The target was the transcriptional repressor SdpR from Planctomycetia.

Target sequence: MKDQAEFQACAERLKALADPERLRILQVLFGGPCTVGEIAERLSEDIVKVSHHLSILRRGKIVLPTRQGRFIQYSIHPEVIPAELPTTDVAKIDFGCCHLDLKLEPRET

Starting nanobody, numbered sequentially along the chain: QLQLVESGGGLVQAGGSMRLSCAASRNIFLIIMGWHRQAPGKQRELVAKILDDYIKYADSVKGRFTISRDNTKNTVYLQMNSLKVEDTAVYYCAAAQWWLAKRYWGQGTQVTVSS

Co-folded model of the target and the binder:
């Protein structure tokens, strides 16, 4: 009953998340938009490696780049943010075909 | 803390056009802005949302409605063309700060499409 194209899109998004470093990046972005440099600093990671992972997340439509002057801010893609935002410490990602609950670290003010 | 004020609603004949505006009290950069509507006896539904160059429309309005924004005025617009009686609803401007799990709503503006 489900469209093959729908399952294909869902599988590509799941593949984009199937990496420990990309999950760490996602956890940072649930705290708000960040530049690649800010992500690299927070994760104590090489900026080139973070940029590579962001390109994979972007192709999977998990993150959205937005230009602000000379900088690019990455945010969670609006397509995967549920309409009903939770008030708990759980990030919810909605792929249409499925959804994922990711437990978050407590947020700083 | 983020206040939204809609304007531009009113009465229009079917087939006509109308433009709604939503003025925000703060900078809307990186905030997901959108329009929702609620017809009598029905649940509020998404009409359109925008973040930078990303735009999504409800299927029922695609091709007839256009969302846009002016960051210098912190304002979001909804241009509604080829209006139908079923578009009659209260239209609400919405903003989502997803990293704070917060959503803000305007007071709503009535749009009435007469046959």
């Amino acid at each position: 009953m489900k469209d093959q194209a729908e399952f294909q899109a869902c599988a590509e998004r799941l593949k984009a998340l199937a990496d420990p470093e990309r999950l760490r990046i996602l956890q940072v972005l649930f705290g708000g938009p960040c530049t690649v440099g800010e992500i690299a600093e927070r994760l104590s990671e090489d900026i080139v490696k973070v940029s590579h992972h962001l390109s994979i997340l972007r192709r999977g439509k998990i993150v959205l780049p937005t230009r602000q002057g000379r900088f690019i801010q990455y945010s969670i893609h609006p397509e995967v943010i549920p309409a009903e935002l939770p008030t708990t410490d759980v990030a919810k990602i909605d792929f249409g075909c499925c959804h994922l609950d990711l437990k978050l670290e407590p947020r700083e003010t | 803390q983020l206040q939204l004020v809609e304007s531009g609603g009113g009465l229009v004949q079917a087939g006509g056009s109308m433009r709604l505006s939503c003025a925000a009290s703060r900078n809307i950069f990186l905030i997901i802005m959108g329009w929702h509507r609620q017809a009598p006896g029905k649940q509020r539904e998404l009409v359109a949302k925008i973040l930078d160059d990303y735009i999504k429309y409800a299927d029922s309005v695609k091709g007839r409605f256009t969302i846009s924004r002016d960051n210098t005025k912190n304002t979001v617009y909804l241009q509604m063309n080829s209006l139908k009686v079923e578009d009659t609803a209260v239209y609400y401007c919405a903003a989502a700060q997803w990293w704070l799990a917060k959503r803000y709503w305007g007071q709503g503006t009535q749009v009435t499409v007469s046959s």

All structures and shifts in binding came from computation, and none was measured.

## Mutant 1: p.Ala101Val

The first mutation, p.Ala101Val in the nanobody's CDR3, reduced predicted binding. Alanine had only grazed target Leu85 and Pro86. With valine, the complex could not be modelled reliably, so the cause stayed unclear, and the starting design remained the parent sequence.

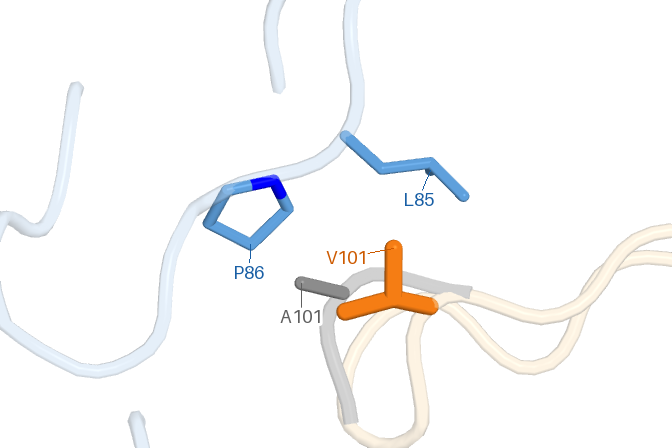
Binder p.Ala101Val beside target Leu85 and Pro86, with the old side chain gray, the new one orange and target residues blue. Only one of the repeated predictions is pictured each time, with dashes for its possible hydrogen bonds; the text goes by what most predictions agree on, which may be fewer bonds.

## Mutant 2: p.Phe29Gln

Over in CDR1, p.Phe29Gln left predicted binding essentially unchanged. Phenylalanine had rested against target Thr66 and Gln68. Glutamine kept the Gln68 contact and hydrogen-bonded to the Arg67 backbone, perhaps an even trade of packing for a polar bond. It was not kept.

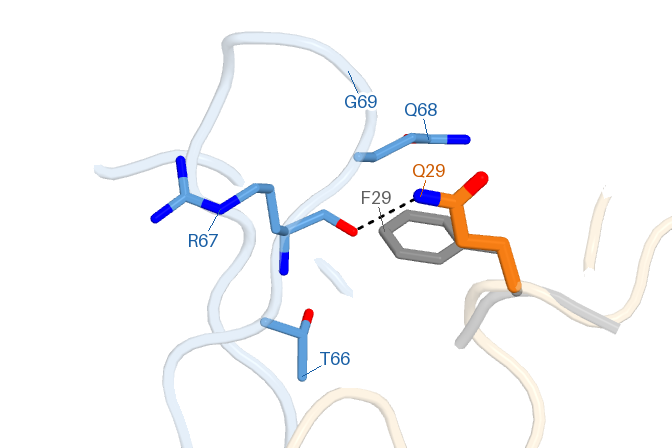
Binder p.Phe29Gln with target Thr66, Arg67, Gln68 and Gly69.

## Mutant 3: p.Lys102Phe

Predicted affinity was lower with p.Lys102Phe in CDR3, and the mutation was dropped. Lysine had merely brushed target Leu85, too faint a contact to explain why the mutant had no dependable placement.

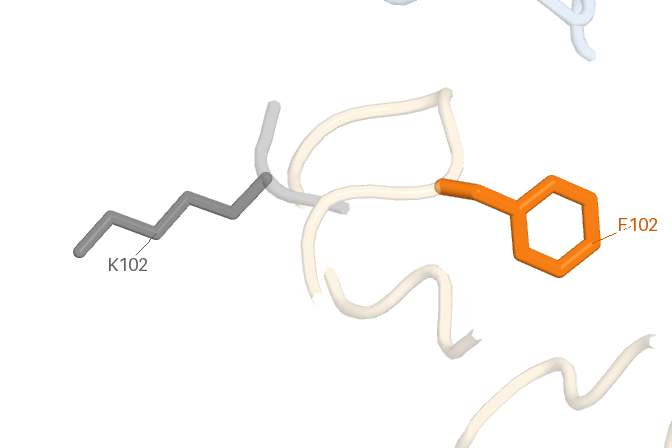
Binder p.Lys102Phe laid onto the earlier design's pose, with no target residue near enough to draw.

## Mutant 4: p.Leu51Ile

In CDR2, p.Leu51Ile reduced predicted binding and was set aside. Leucine had nestled against target Leu64 and Pro78, whereas isoleucine left the binding mode uncertain. These side chains are equal in size but branch differently, so shape probably mattered at this hydrophobic patch.

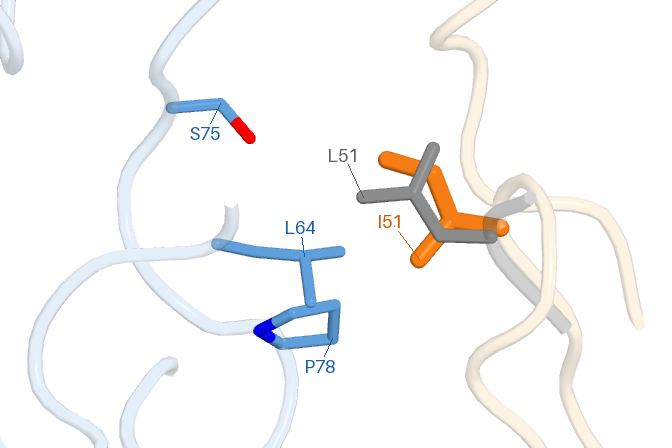
Binder p.Leu51Ile with target Leu64, Ser75 and Pro78.

## Mutant 5: p.Phe29Met

Back in CDR1, p.Phe29Met made little difference to predicted affinity, and the parent sequence stood. Methionine only skimmed target Thr66 and Arg67, suggesting that the ring's closer packing against Thr66 and Gln68 had contributed little.

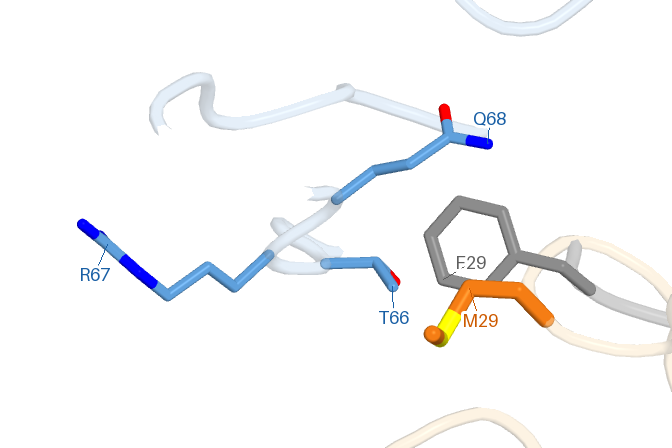
Binder p.Phe29Met with target Thr66, Arg67 and Gln68.

## Mutant 6: p.Trp99Phe

With p.Trp99Phe in CDR3, predicted binding held steady. Phenylalanine covered target Gly31, Gly32 and Pro33, as tryptophan had. Glycines leave their backbone accessible to a flat ring, and apparently either ring served. The parent sequence kept tryptophan.

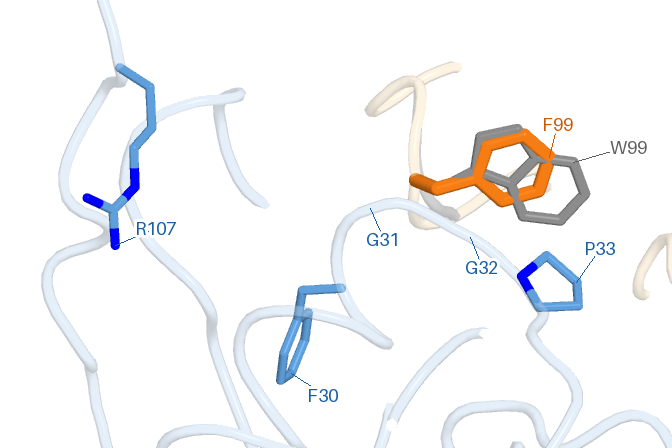
Binder p.Trp99Phe with target Phe30, Gly31, Gly32 and Pro33.

## Mutant 7: p.Phe29Asn

The CDR1 mutant p.Phe29Asn roughly matched the parent sequence in predicted affinity and was not adopted. Packing against target Thr66 and Gln68 gave way to glancing contact with Arg67 and Gln68. Even a short polar side chain seemed acceptable here.

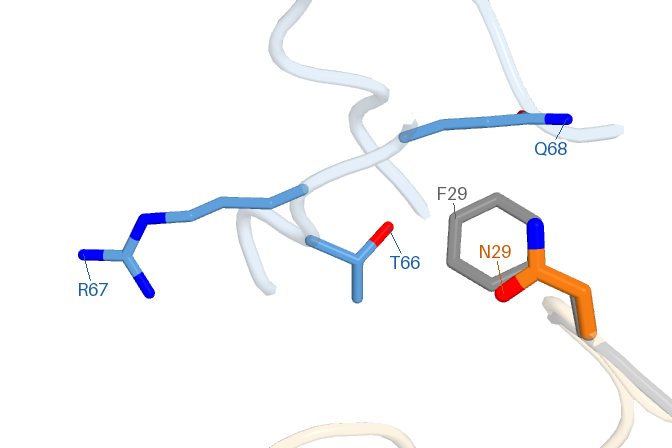
Binder p.Phe29Asn with target Thr66, Arg67 and Gln68.

## Mutant 8: p.Trp99Arg

Next came p.Trp99Arg in CDR3, which lowered predicted affinity and was discarded. Tryptophan had lain across target Gly31, Gly32 and Pro33, but arginine yielded no trustworthy complex. Since phenylalanine had been tolerated, a flexible, charged chain was probably a poor substitute for an aromatic face.

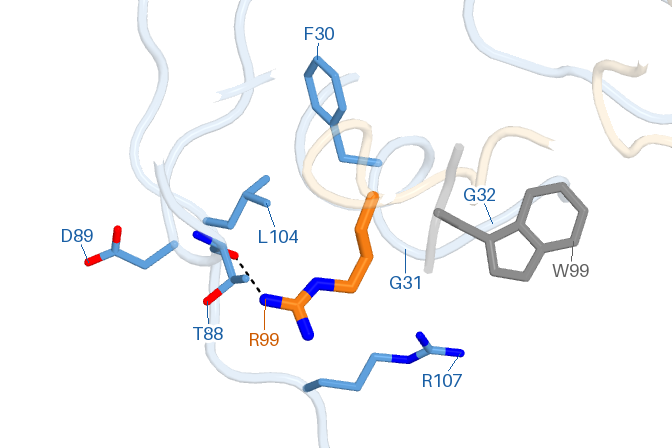
Binder p.Trp99Arg with target residues including Phe30, Gly31, Gly32 and Arg107.

## Mutant 9: p.Leu30Ile

Predicted binding was reduced by p.Leu30Ile in CDR1, so leucine stayed. It had fitted against target Pro33, Thr66 and Gln73, while the mutant could not be placed with confidence. Branching nearer the backbone may have spoiled that fit.

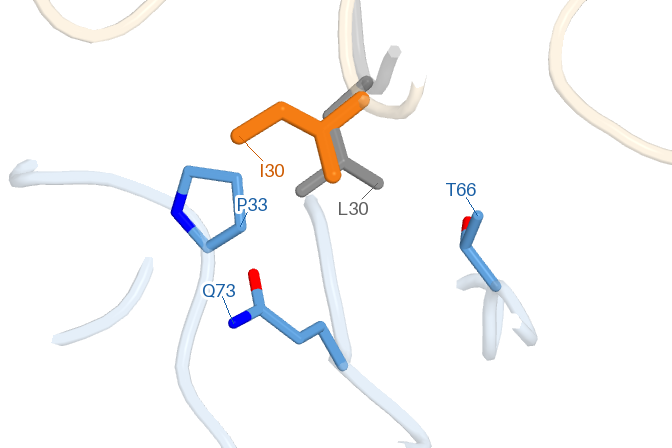
Binder p.Leu30Ile with target Pro33, Thr66 and Gln73.

## Mutant 10: p.Trp98Tyr

The CDR3 mutation p.Trp98Tyr improved predicted binding, giving a new parent sequence. Tryptophan had spread over target Leu29, Phe30, Gly32, Pro33, Ser75, Ile76 and Ile81. Tyrosine retained the packing against Phe30, Ile76 and Ile81 and formed hydrogen bonds to the Leu29 and Ile76 backbone. Binder Ala101 also met target Thr87.

A tyrosine hydroxyl can both donate and accept a hydrogen bond, and that anchoring plausibly outweighed the smaller footprint.

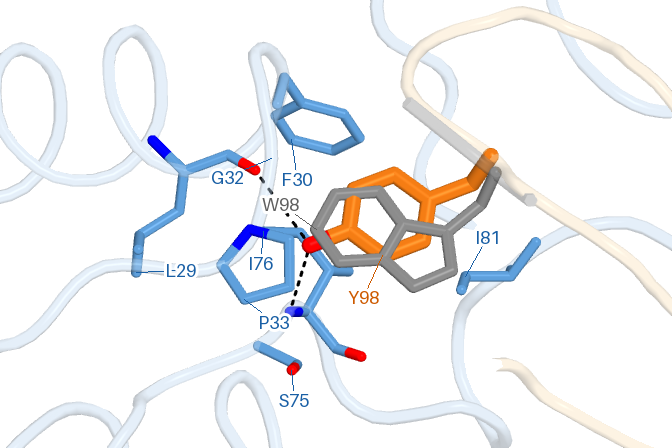
Binder p.Trp98Tyr with target residues including Leu29, Phe30, Ile76 and Ile81.

## Mutant 11: p.Tyr98His

At the same position, p.Tyr98His gave lower predicted affinity than the new parent sequence. Histidine still touched target Phe30, Ile76 and Ile81, but the backbone hydrogen bonds vanished, as did binder Ala101's contact with target Thr87. The shorter side chain probably could not span the gap, and tyrosine was retained.

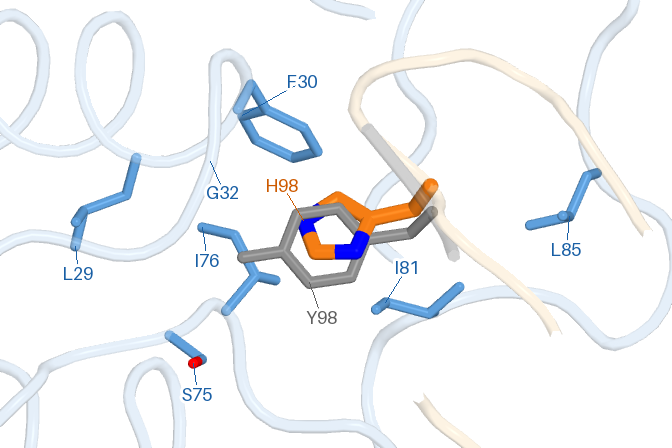
Binder p.Tyr98His with target residues including Leu29, Phe30, Ile76 and Ile81.

## Mutant 12: p.Ala96Leu

Predicted affinity was higher with p.Ala96Leu in CDR3, and the mutation was carried forward. Alanine had scarcely reached target Leu85, whereas leucine settled against it. The added hydrophobic contact likely accounted for the gain, even though binder Ala101 parted from target Thr87.

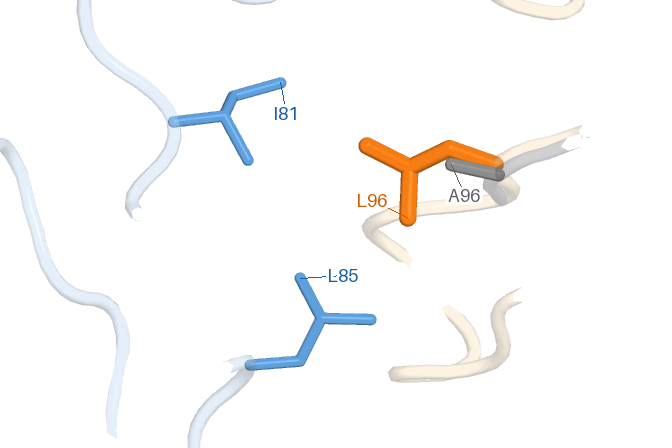
Binder p.Ala96Leu with target Ile81 and Leu85.

## Mutant 13: p.Leu96Tyr

A further change there, p.Leu96Tyr, reduced predicted binding. Tyrosine leaned on target Ile81 instead of Leu85. Extra bulk was apparently less useful than an aliphatic side chain that met Leu85, and the parent sequence kept leucine.

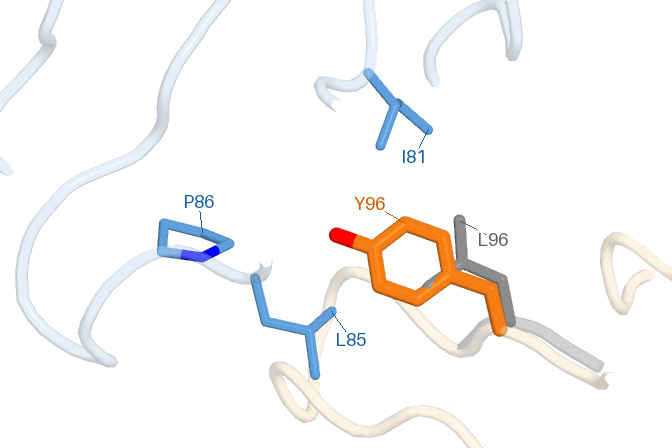
Binder p.Leu96Tyr with target Ile81, Leu85 and Pro86.

## Mutant 14: p.Asp52Gly

In CDR2, p.Asp52Gly improved predicted binding and joined the parent sequence. Aspartate had sat against target Thr66, which glycine hardly reached, so the contacts did not explain the gain. Glycine may have relaxed the loop or avoided the cost of partly burying a charge.

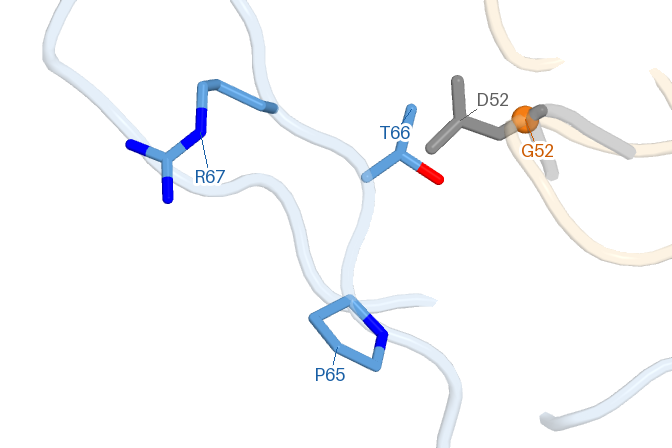
Binder p.Asp52Gly with target Pro65, Thr66 and Arg67.

## Mutant 15: p.Tyr54Val

Nearby in CDR2, p.Tyr54Val made predicted affinity far lower and was rejected. Tyrosine had contacted target Leu64, His77, Pro78 and Glu79. Valine no longer reached Glu79, and binder Leu96 lost its hold on target Leu85. The long aromatic side chain may therefore have helped seat the whole nanobody.

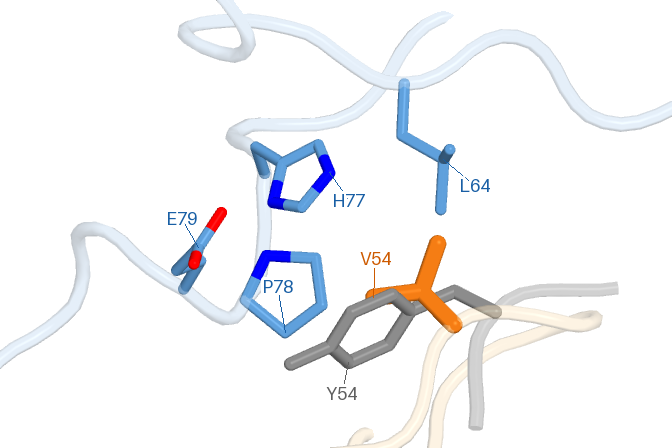
Binder p.Tyr54Val with target Leu64, His77, Pro78 and Glu79.

## Mutant 16: p.Ala101Val

Repeated on the current parent sequence, p.Ala101Val left predicted binding about the same and was not kept. Alanine's faint contact with target Leu85 and Pro86 became packing against Leu85 and Thr88, without evident benefit. The same mutation had hurt the starting design, so its effect seemed to depend on the surrounding sequence.

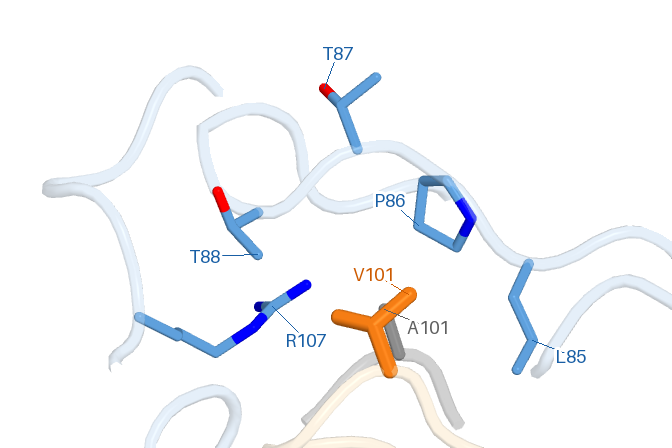
Binder p.Ala101Val with target Leu85, Pro86, Thr87 and Thr88.

## What the predictions favored

The best design combined p.Asp52Gly, p.Ala96Leu and p.Trp98Tyr. Its predicted binding was greatly improved over the start, and its interface was modelled with confidence.

Final sequence: QLQLVESGGGLVQAGGSMRLSCAASRNIFLIIMGWHRQAPGKQRELVAKILGDYIKYADSVKGRFTISRDNTKNTVYLQMNSLKVEDTAVYYCAALQYWLAKRYWGQGTQVTVSS

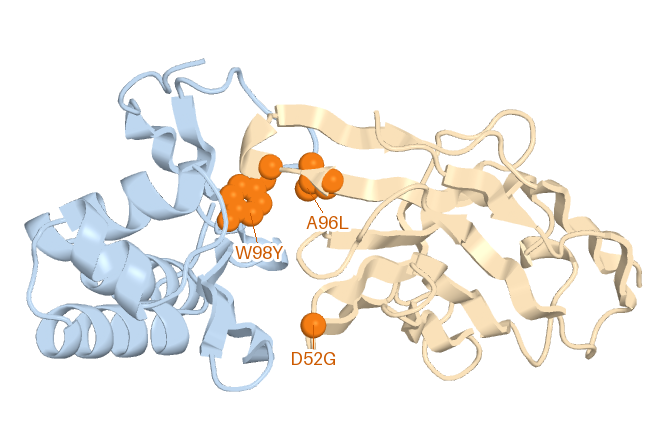
The whole final complex, with the target pale blue, the binder pale orange and side chains that differ from the start as orange spheres.

So what did SdpR want from a binder? In CDR3, the predictions favored Tyr98, bonding to the backbone of target Leu29 and Ile76 amid hydrophobic neighbors. They also favored Leu96 against target Leu85, and an aromatic ring at binder position 99 over target Gly31 to Pro33.

In the other loops, they favored Tyr54 along target His77 to Glu79, glycine at position 52, Leu30 against target Pro33, Thr66 and Gln73, and Leu51 against target Leu64 and Pro78. Binder Ile32 and Lys49 also met target Pro78, and binder Arg103 bonded to the target's Ala83 backbone, but these were never varied. Binder position 29 accepted every replacement tried.

The binder changes to avoid, by these predictions, were isoleucine at 30 or 51, tyrosine at 96, histidine at 98, arginine at 99, phenylalanine at 102 and, above all, valine at 54. Valine at 101 was neutral at best.